Substitutions in an antibody Fv designed against a bacterial HicB family protein

Target, HicB family protein: MDVNKYTYKVFWSEEDQEYVATVAEFPSLSWLASDRQKAESGLLHLVAEVIEDLEQNGEKAPVPLG

Starting Fv, numbered sequentially along each chain: VH: EVQLVQSGPEVKKPGASIKVSCRASGYTFTDRAITWVRQAPGQGLEWMGWINPESGNTNSAQKFQGRVTMTTDTSTSTAYMEVRSLRSDDTAVYYCARLTKAGYYPSTIAYWGQGTLVTVSS VL: DIVMTQSPLSLPVTLGQPASISCRSSRGFLGFYAISSINWFQQRPGQSPRRLIHNLDDRSSGVPDRFSGSGSRTDFTLKISRVEAEDVGVYYCMQNLELPYTFGQGTKVEIK

Computed backbone of the complex, before any changes:
């Protein structure tokens, strides 16, 4: 599964004083980090790990909104 | 700027109760959980529990269940932690701290109050 | 409960020299999410704790780059590449993978 095909957003949170990465296809997932690149990379790693768990349990990953 | 300002130091006798306040500012109070951590003199940090101001839900370490009550007042953006039936070994600095937003990973302690010294002595 | 065990508990260091603090967990942290649940706090004398690092290796704003975190499974490390006088204090690791959150015992860093 190519995790790069999902729809990611990264924004600055004034309340957390960090960048927040979100992904539309996994609305319960996010990742906070000190810079934009770390937020995006952290979320990509989290999504990859979630997809691996879903596949190992025979569950379907969300289809990219594309 | 996020700030957590706690109530002042207190001296209590064994058997009494203490209610420490923690006034939050610089963010939407109901968006983040408040956690409580204590530190006995010369000792390390000990997690006590947390409260979600939006739902009122709490979680306490088993050691404190039955003696500790955590509440919030959303109209004043203030969290409270009460310890009942105080013993001398409850003497500690009590900290409130803010967690990151629920659902954001990882959820961690980001901002700390200044601490409240509670001395329990006879 | 996950037990976090720090070593050493006391760390006298010479100014300008490196320092290394170990934190070992009683349970394996497996995968990216789990190891990202390791945090480090600094408590200078007379002050509240402050967060140095979260997500295993992500420095908080205002933390100098001489601080770095690393580790995997059960073994985690905070390094200070060149100790400065302002680094005196007690350092705590903490896991926030599951409740109750637990801290290591602390490592007191002081200049010798």
């Amino acid at each position: 599964m190519d995790v790069n095909k999902y729809t990611y957003k990264v924004f600055w949170s004034e309340e957390d004083q960090e960048y927040v990465a979100t992904v539309a296809e996994f609305p319960s997932l996010s990742w906070l980090a000190s810079d934009r690149q770390k937020a995006e990379s952290g979320l990509l790693h989290l999504v990859a790990e979630v997809i691996e768990d879903l596949e190992q349990n025979g569950e379907k990953a969300p289809v990219p909104l594309g | 700027e996020v700030q957590l300002v706690q109530s002042g130091p207190e001296v209590k006798k064994p058997g009494a109760s203490i209610k420490v306040s923690c006034r939050a500012s610089g963010y939407t109070f109901t968006d983040r959980a408040i956690t409580w951590v204590r530190q006995a003199p010369g000792q390390g940090l000990e997690w006590m529990g947390w409260i979600n101001p939006e739902s009122g839900n709490t979680n306490s370490a088993q050691k404190f269940q039955g003696r500790v009550t955590m509440t919030t007042d959303t109209s004043t953006s203030t969290a409270y932690m009460e310890v009942r039936s105080l013993r001398s070994d409850d003497t500690a600095v009590y900290y409130c701290a803010r967690l990151t937003k629920a659902g954001y990973y990882p959820s961690t302690i980001a901002y700390w109050g200044q601490g409240t010294l509670v001395t329990v002595s006879s | 409960d996950i037990v976090m065990t720090q070593s050493p508990l006391s760390l006298p260091v010479t100014l300008g020299q490196p320092a290394s603090i170990s934190c070992r967990s009683s349970r394996g942290f497996l995968g990216f999410y789990a190891i990202s649940s390791i945090n480090w706090f600094q408590q200078r004398p007379g002050q509240s704790p402050r967060r140095l690092i979260h997500n295993l290796d992500d420095r908080s704003s205002g933390v100098p780059d001489r601080f770095s975190g690393s580790g995997s499974r059960t073994d985690f490390t905070l390094k200070i590449s060149r100790v400065e006088a302002e680094d005196v204090g007690v350092y705590y690791c903490m896991q926030n993978l599951e409740l109750p959150y637990t801290f290591g015992q602390g490592t007191k860093v002081e200049i010798k």

All structures and effects on binding described here were computed, and none was measured in the laboratory.

1. When heavy Y27H, heavy T28R and light D58S were applied to the starting design, the first reference, predicted binding weakened greatly. Heavy Tyr27 had rested against target Glu15, heavy Thr28 had hydrogen-bonded to it, and light Asp58 had formed hydrogen bonds with target Ser34 and a salt bridge with Lys38. Serine cannot replace that charge, but no reliable complex was obtained, and the three effects could not be separated.

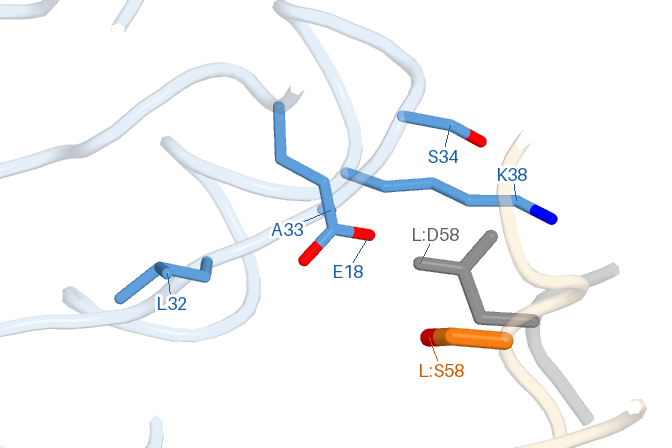
Light D58S beside target Glu18, Ser34 and Lys38, with the old side chain gray, the new one orange and target residues blue. Each close-up shows one of several predicted models, with close polar atoms joined by dashes; some don't hold up in repeat predictions, and the text doesn't count them.

2. The variant with heavy N57D, K101G and Y104R had increased predicted affinity and became the reference. Heavy Lys101 had only grazed target Asp16, whereas Gly101 hydrogen-bonded to it through the backbone, perhaps helped by glycine's flexibility. Heavy Arg104 lay against target Ser30 as the tyrosine had, heavy Asp31 gained contact with target Glu15, and heavy position 57 stayed out of steady contact. No single substitution could be credited.

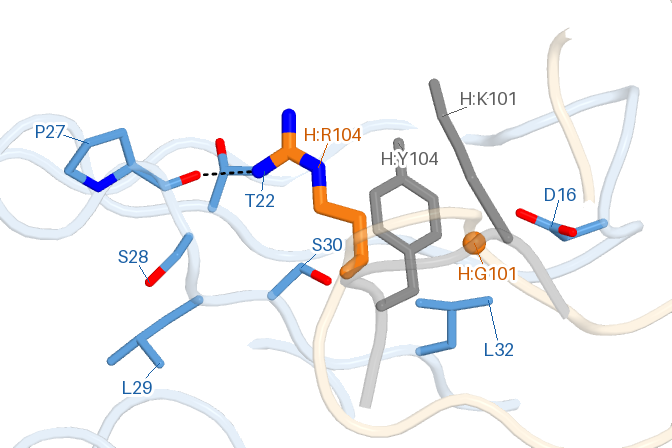
Heavy Y104R and K101G with target Asp16, Thr22 and Ser30.

3. With heavy R98K and light F32Y, modelled affinity fell. Light Tyr32 reproduced the contacts of phenylalanine. Heavy Lys98 kept the salt bridge to target Asp16 but lost arginine's hydrogen bond to the target Glu15 backbone. The branched guanidinium group may serve both partners better than a single amine, although a cost from the tyrosine hydroxyl was not excluded.

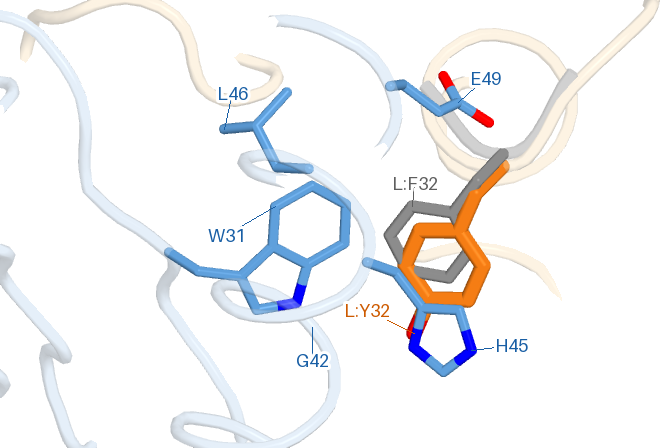
Light F32Y among target Trp31, Gly42, His45 and Glu49.

4. When heavy G26R and light G31E were applied, binding was predicted to strengthen, and both were carried forward. Heavy Arg26 made no stable contact, and light Glu31 placed a like charge beside target Glu49, so direct contacts did not explain the gain. Elsewhere, heavy Arg104 reached target Thr22 and heavy Tyr105 gained a main-chain hydrogen bond with target Ser28, while the heavy Asp31 and Gly101 contacts acquired in variant 2 disappeared.

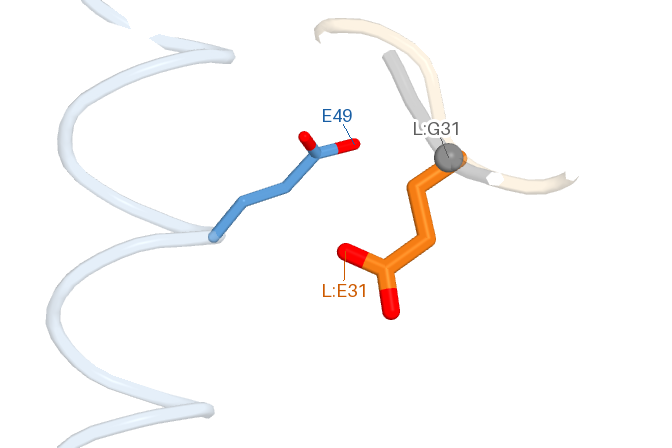
Light G31E next to target Glu49.

5. The variant with heavy R104L, light F32N and light S36L had decreased predicted affinity. Light Phe32 had packed against target Trp31, Gly42 and His45, whereas the small, polar Asn32 merely brushed His45. Light residues 32 and 33 also lost their backbone hydrogen bonds to target Glu49. Heavy Leu104 did not reach target Thr22, and light Leu36 still met target Trp31. Removal of the aromatic ring was a plausible cause, though not isolated.

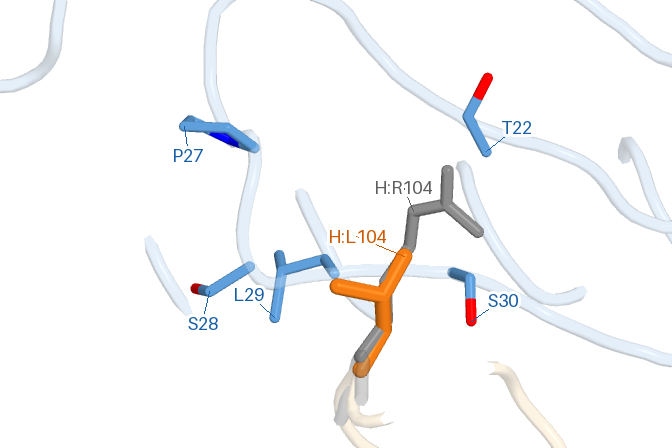
Heavy R104L with target Thr22 and Pro27 through Ser30.

6. With heavy R104Y, light Y33F and light S36A, computed affinity fell. Heavy Tyr104 lost arginine's packing against target Thr22 and Ser28 through Ser30. Light Phe33 gave up both the contact with target Leu46 and the backbone bond to Glu49, while light Ala36 remained on target Trp31. Heavy Thr28 and Arg32 also lost their bonds to target Glu15, suggesting a shift of the whole interface.

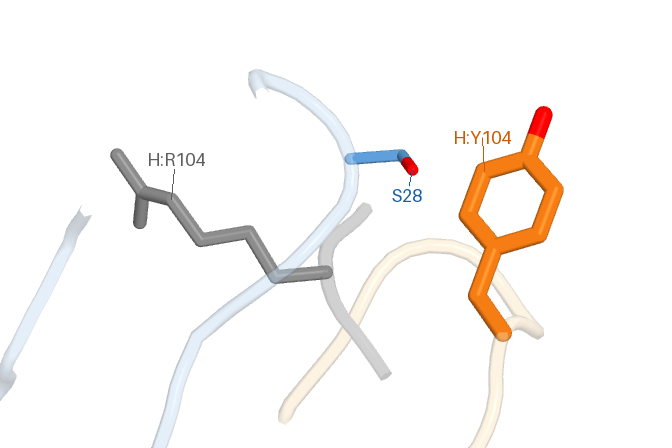
Heavy R104Y near target Ser28, with the old binder superimposed on the new pose.

7. When light F32Y and H54R were applied, predicted binding weakened sharply, and the Fv could not be placed reliably. Light His54, a framework residue, had touched and hydrogen-bonded to target Glu18. Because light Tyr32 had preserved its contacts in variant 3, a poor fit of the longer arginine seemed the likelier cause, despite its complementary charge.

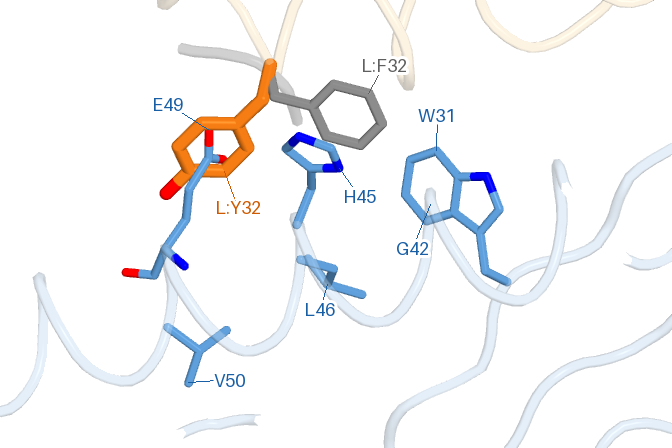
Light F32Y near target Trp31, His45 and Glu49, with the variant superimposed on the reference pose.

8. The variant with heavy R32H, heavy Y105W and light E31R had greatly decreased predicted affinity. Heavy Arg32 had formed salt bridges with target Glu15 and Asp16, which a shorter, mostly neutral histidine would be unlikely to sustain. Heavy Tyr105 had paired its backbone with target Ser28 and Ser30 and leaned on Leu29. Reversing the light Glu31 charge near target Glu49 did not rescue the combination, whose binding mode remained uncertain.

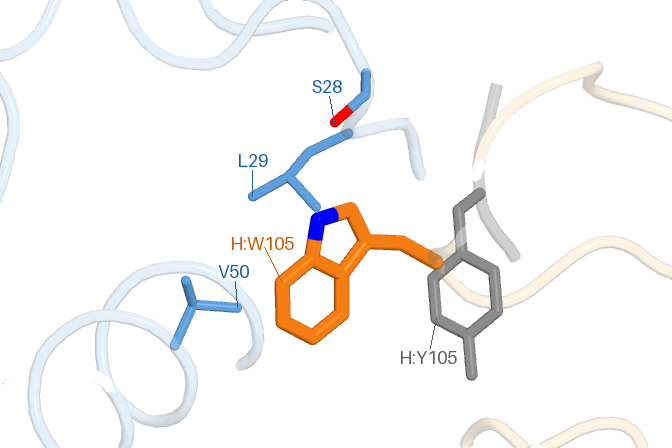
Heavy Y105W with target Ser28, Leu29 and Val50.

9. With heavy Y111Q, modelled affinity stayed about where it was, and the reference was retained. Heavy Tyr111 had only skimmed target Glu15, Asp16 and Gln17, and glutamine skimmed Glu15 alone, consistent with a peripheral position. Heavy Thr28 lost its hydrogen bonds to target Glu15 at no evident cost.

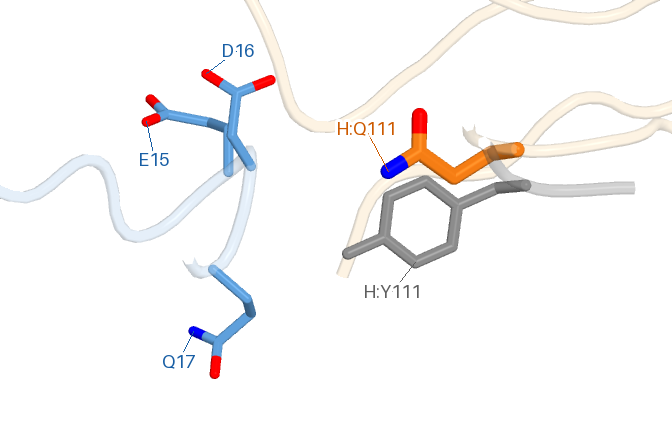
Heavy Y111Q beside target Glu15, Asp16 and Gln17.

10. When heavy Y27S, light F32M and light D58Y were applied, binding was expected to weaken greatly. The substitutions removed one ring from target Glu15, another from target Trp31, Gly42 and His45, and the carboxylate paired with target Lys38. No dependable complex emerged to show which loss mattered most.

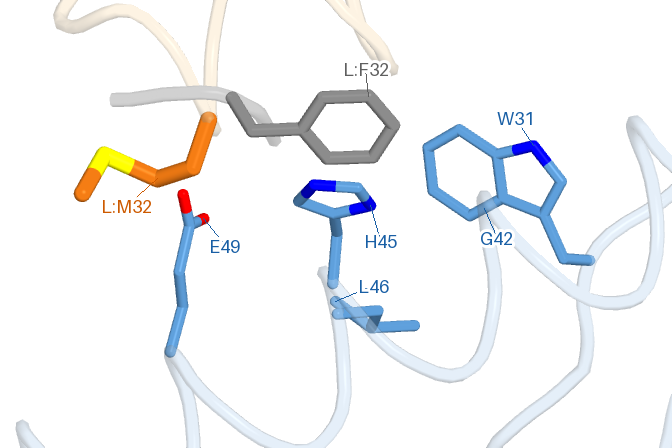
Light F32M near target Trp31, Gly42 and His45, with the variant superimposed on the reference pose.

11. The variant with heavy R98G, heavy P106V and light Y33F had far lower predicted affinity and no well-defined binding mode. Glycine removed the side chain that had held target Glu15 and Asp16. Heavy Pro106 had rested on target Trp31 and may also have stiffened CDR-H3, while light Tyr33 had engaged target Leu46 and Glu49. Any of these changes could have contributed.

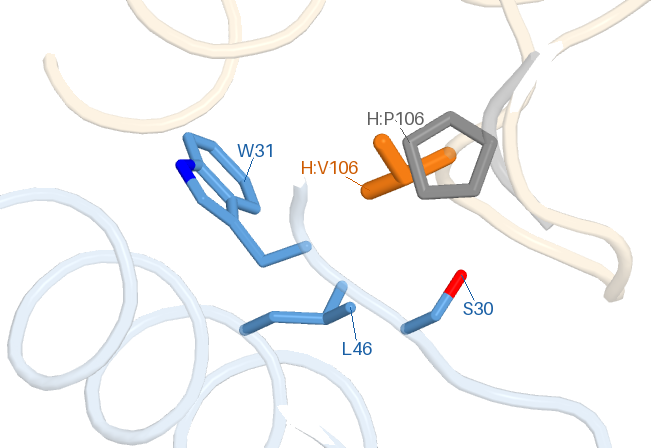
Heavy P106V with target Ser30, Trp31 and Leu46.

12. With light Y33R, predicted affinity rose, and this variant became the reference. Like tyrosine, light Arg33 lay against target Leu46 and bonded to Glu49 through its backbone. Light Glu31 now touched target Glu49 and approached Asp53. No new salt bridge appeared, but arginine may have offset this cluster of negative charge while its aliphatic stem preserved the packing.

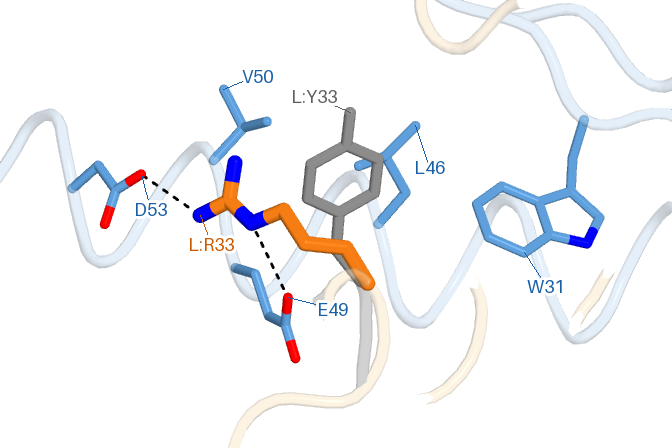
Light Y33R near target Leu46, Glu49 and Asp53.

13. When heavy Y27K and Y111K were applied, modelled binding weakened sharply. Heavy Tyr27 had packed against target Glu15 and heavy Tyr111 had grazed the same loop, yet neither lysine made a lasting contact. Heavy Arg98 switched its salt bridge from target Asp16 to Glu15 and lost its bond to the Glu15 backbone. Extra positive charge apparently did not compensate for the disturbed geometry.

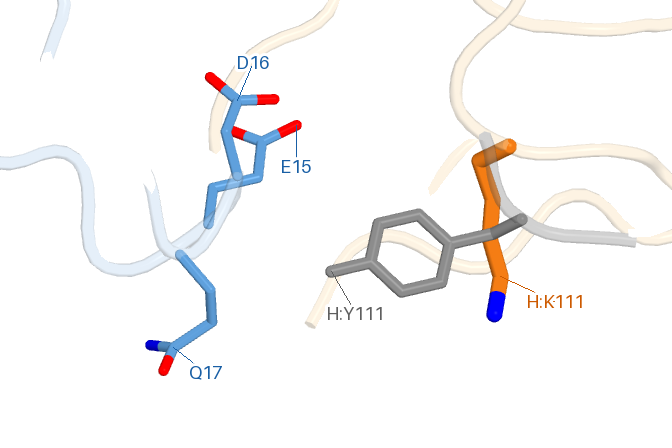
Heavy Y111K beside target Glu15, Asp16 and Gln17.

14. The variant with heavy R98G and T100R had greatly decreased predicted affinity. Heavy Gly98 lost the bonds to target Glu15 and Asp16. Heavy Arg100, replacing a marginally engaged threonine, formed salt bridges with both and met target Val20 and Leu32. However, heavy Thr28 lost its backbone bond to target Glu15, and heavy Arg104 left target Thr22. The placement of the arginine thus appeared to matter as well as its charge.

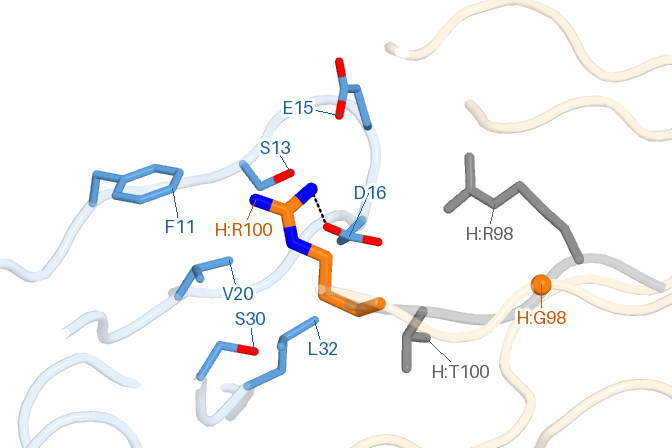
Heavy T100R and R98G with target Glu15, Asp16, Val20 and Leu32.

15. With light F32M alone, computed affinity fell steeply. Methionine retained the contacts with target Trp31, Gly42, His45 and Glu49 and even reached Leu46, although light Asp58 no longer packed against target Ser34. The contacts did not explain so large a loss. A rigid, flat ring may fit beside target Trp31 and His45 better than a flexible chain.

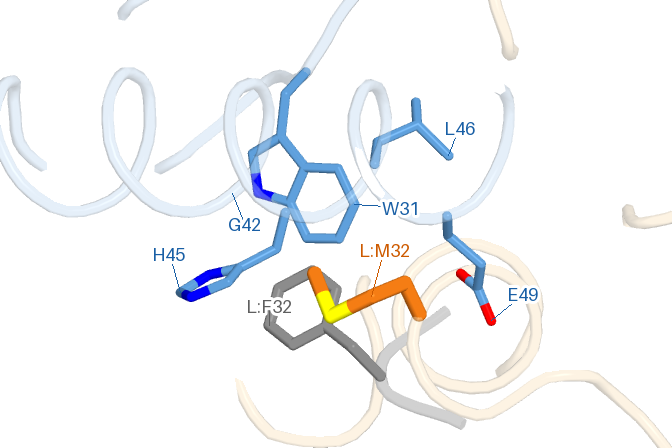
Light F32M among target Trp31, Gly42, His45, Leu46 and Glu49.

16. When heavy R104Y, light R33F and light I38L were applied, predicted binding weakened greatly. Heavy Tyr104 kept arginine's contacts and added target Pro27, and light position 38 remained outside the interface. Light Phe33 scarcely reached target Leu46 and lost the backbone bond to Glu49, from which light Glu31 also withdrew. This resembled variant 6 and suggested that phenylalanine suited light position 33 poorly, although it was never tested alone.

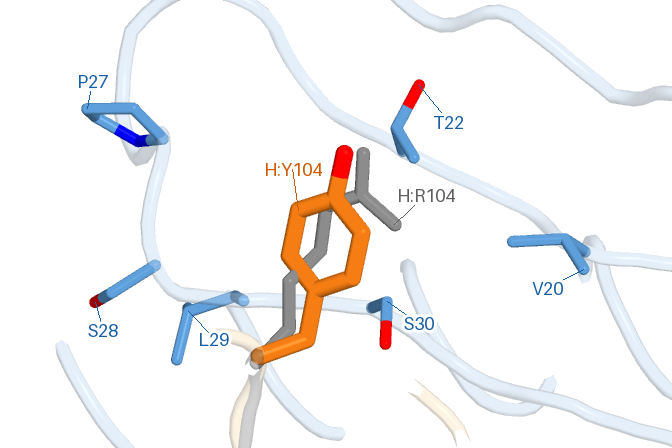
Heavy R104Y with target Val20, Thr22 and Pro27 through Ser30.

Variant 12 was the best design overall and was predicted to bind far better than the start. It carried heavy G26R, N57D, K101G and Y104R, together with light G31E and Y33R.

Final Fv: VH: EVQLVQSGPEVKKPGASIKVSCRASRYTFTDRAITWVRQAPGQGLEWMGWINPESGDTNSAQKFQGRVTMTTDTSTSTAYMEVRSLRSDDTAVYYCARLTGAGRYPSTIAYWGQGTLVTVSS VL: DIVMTQSPLSLPVTLGQPASISCRSSRGFLEFRAISSINWFQQRPGQSPRRLIHNLDDRSSGVPDRFSGSGSRTDFTLKISRVEAEDVGVYYCMQNLELPYTFGQGTKVEIK

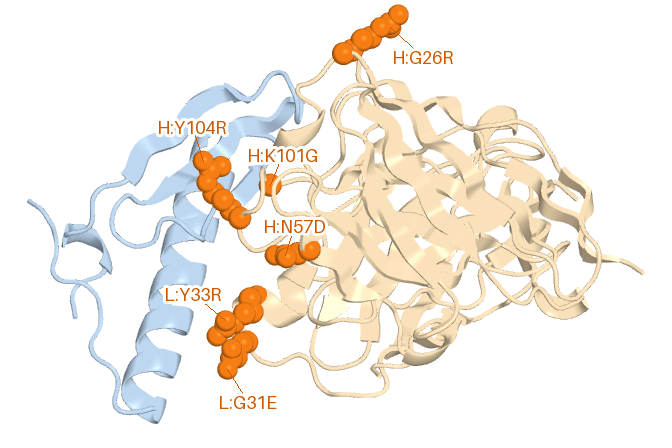
The final complex, with the target pale blue, the binder pale orange and side chains that differ from the start as orange spheres.

The predictions favored a binder that met the acidic loop at target Glu15 and Asp16 with arginines at heavy positions 32 and 98, supported by the ring of heavy Tyr27. Along target Ser28 through Trp31, they favored packing by heavy Arg104 and Pro106 and backbone pairing by heavy Tyr105. Against target Trp31 and the neighboring helix, they favored phenylalanine at light position 32 and arginine at 33, both with backbone bonds to target Glu49; only these two preferences rested on single substitutions. Polar residues completed the interface, with light Arg51 and His54 at target Glu18 and light Asp58 at target Ser34 and Lys38.

The predictions disfavored methionine at light position 32. They also disfavored combinations that replaced heavy Tyr27, Arg32, Arg98 or Arg104, replaced light His54 or Asp58, or placed phenylalanine at light position 33. Adding positive charge near the target's acidic residues was not in itself enough to improve predicted binding.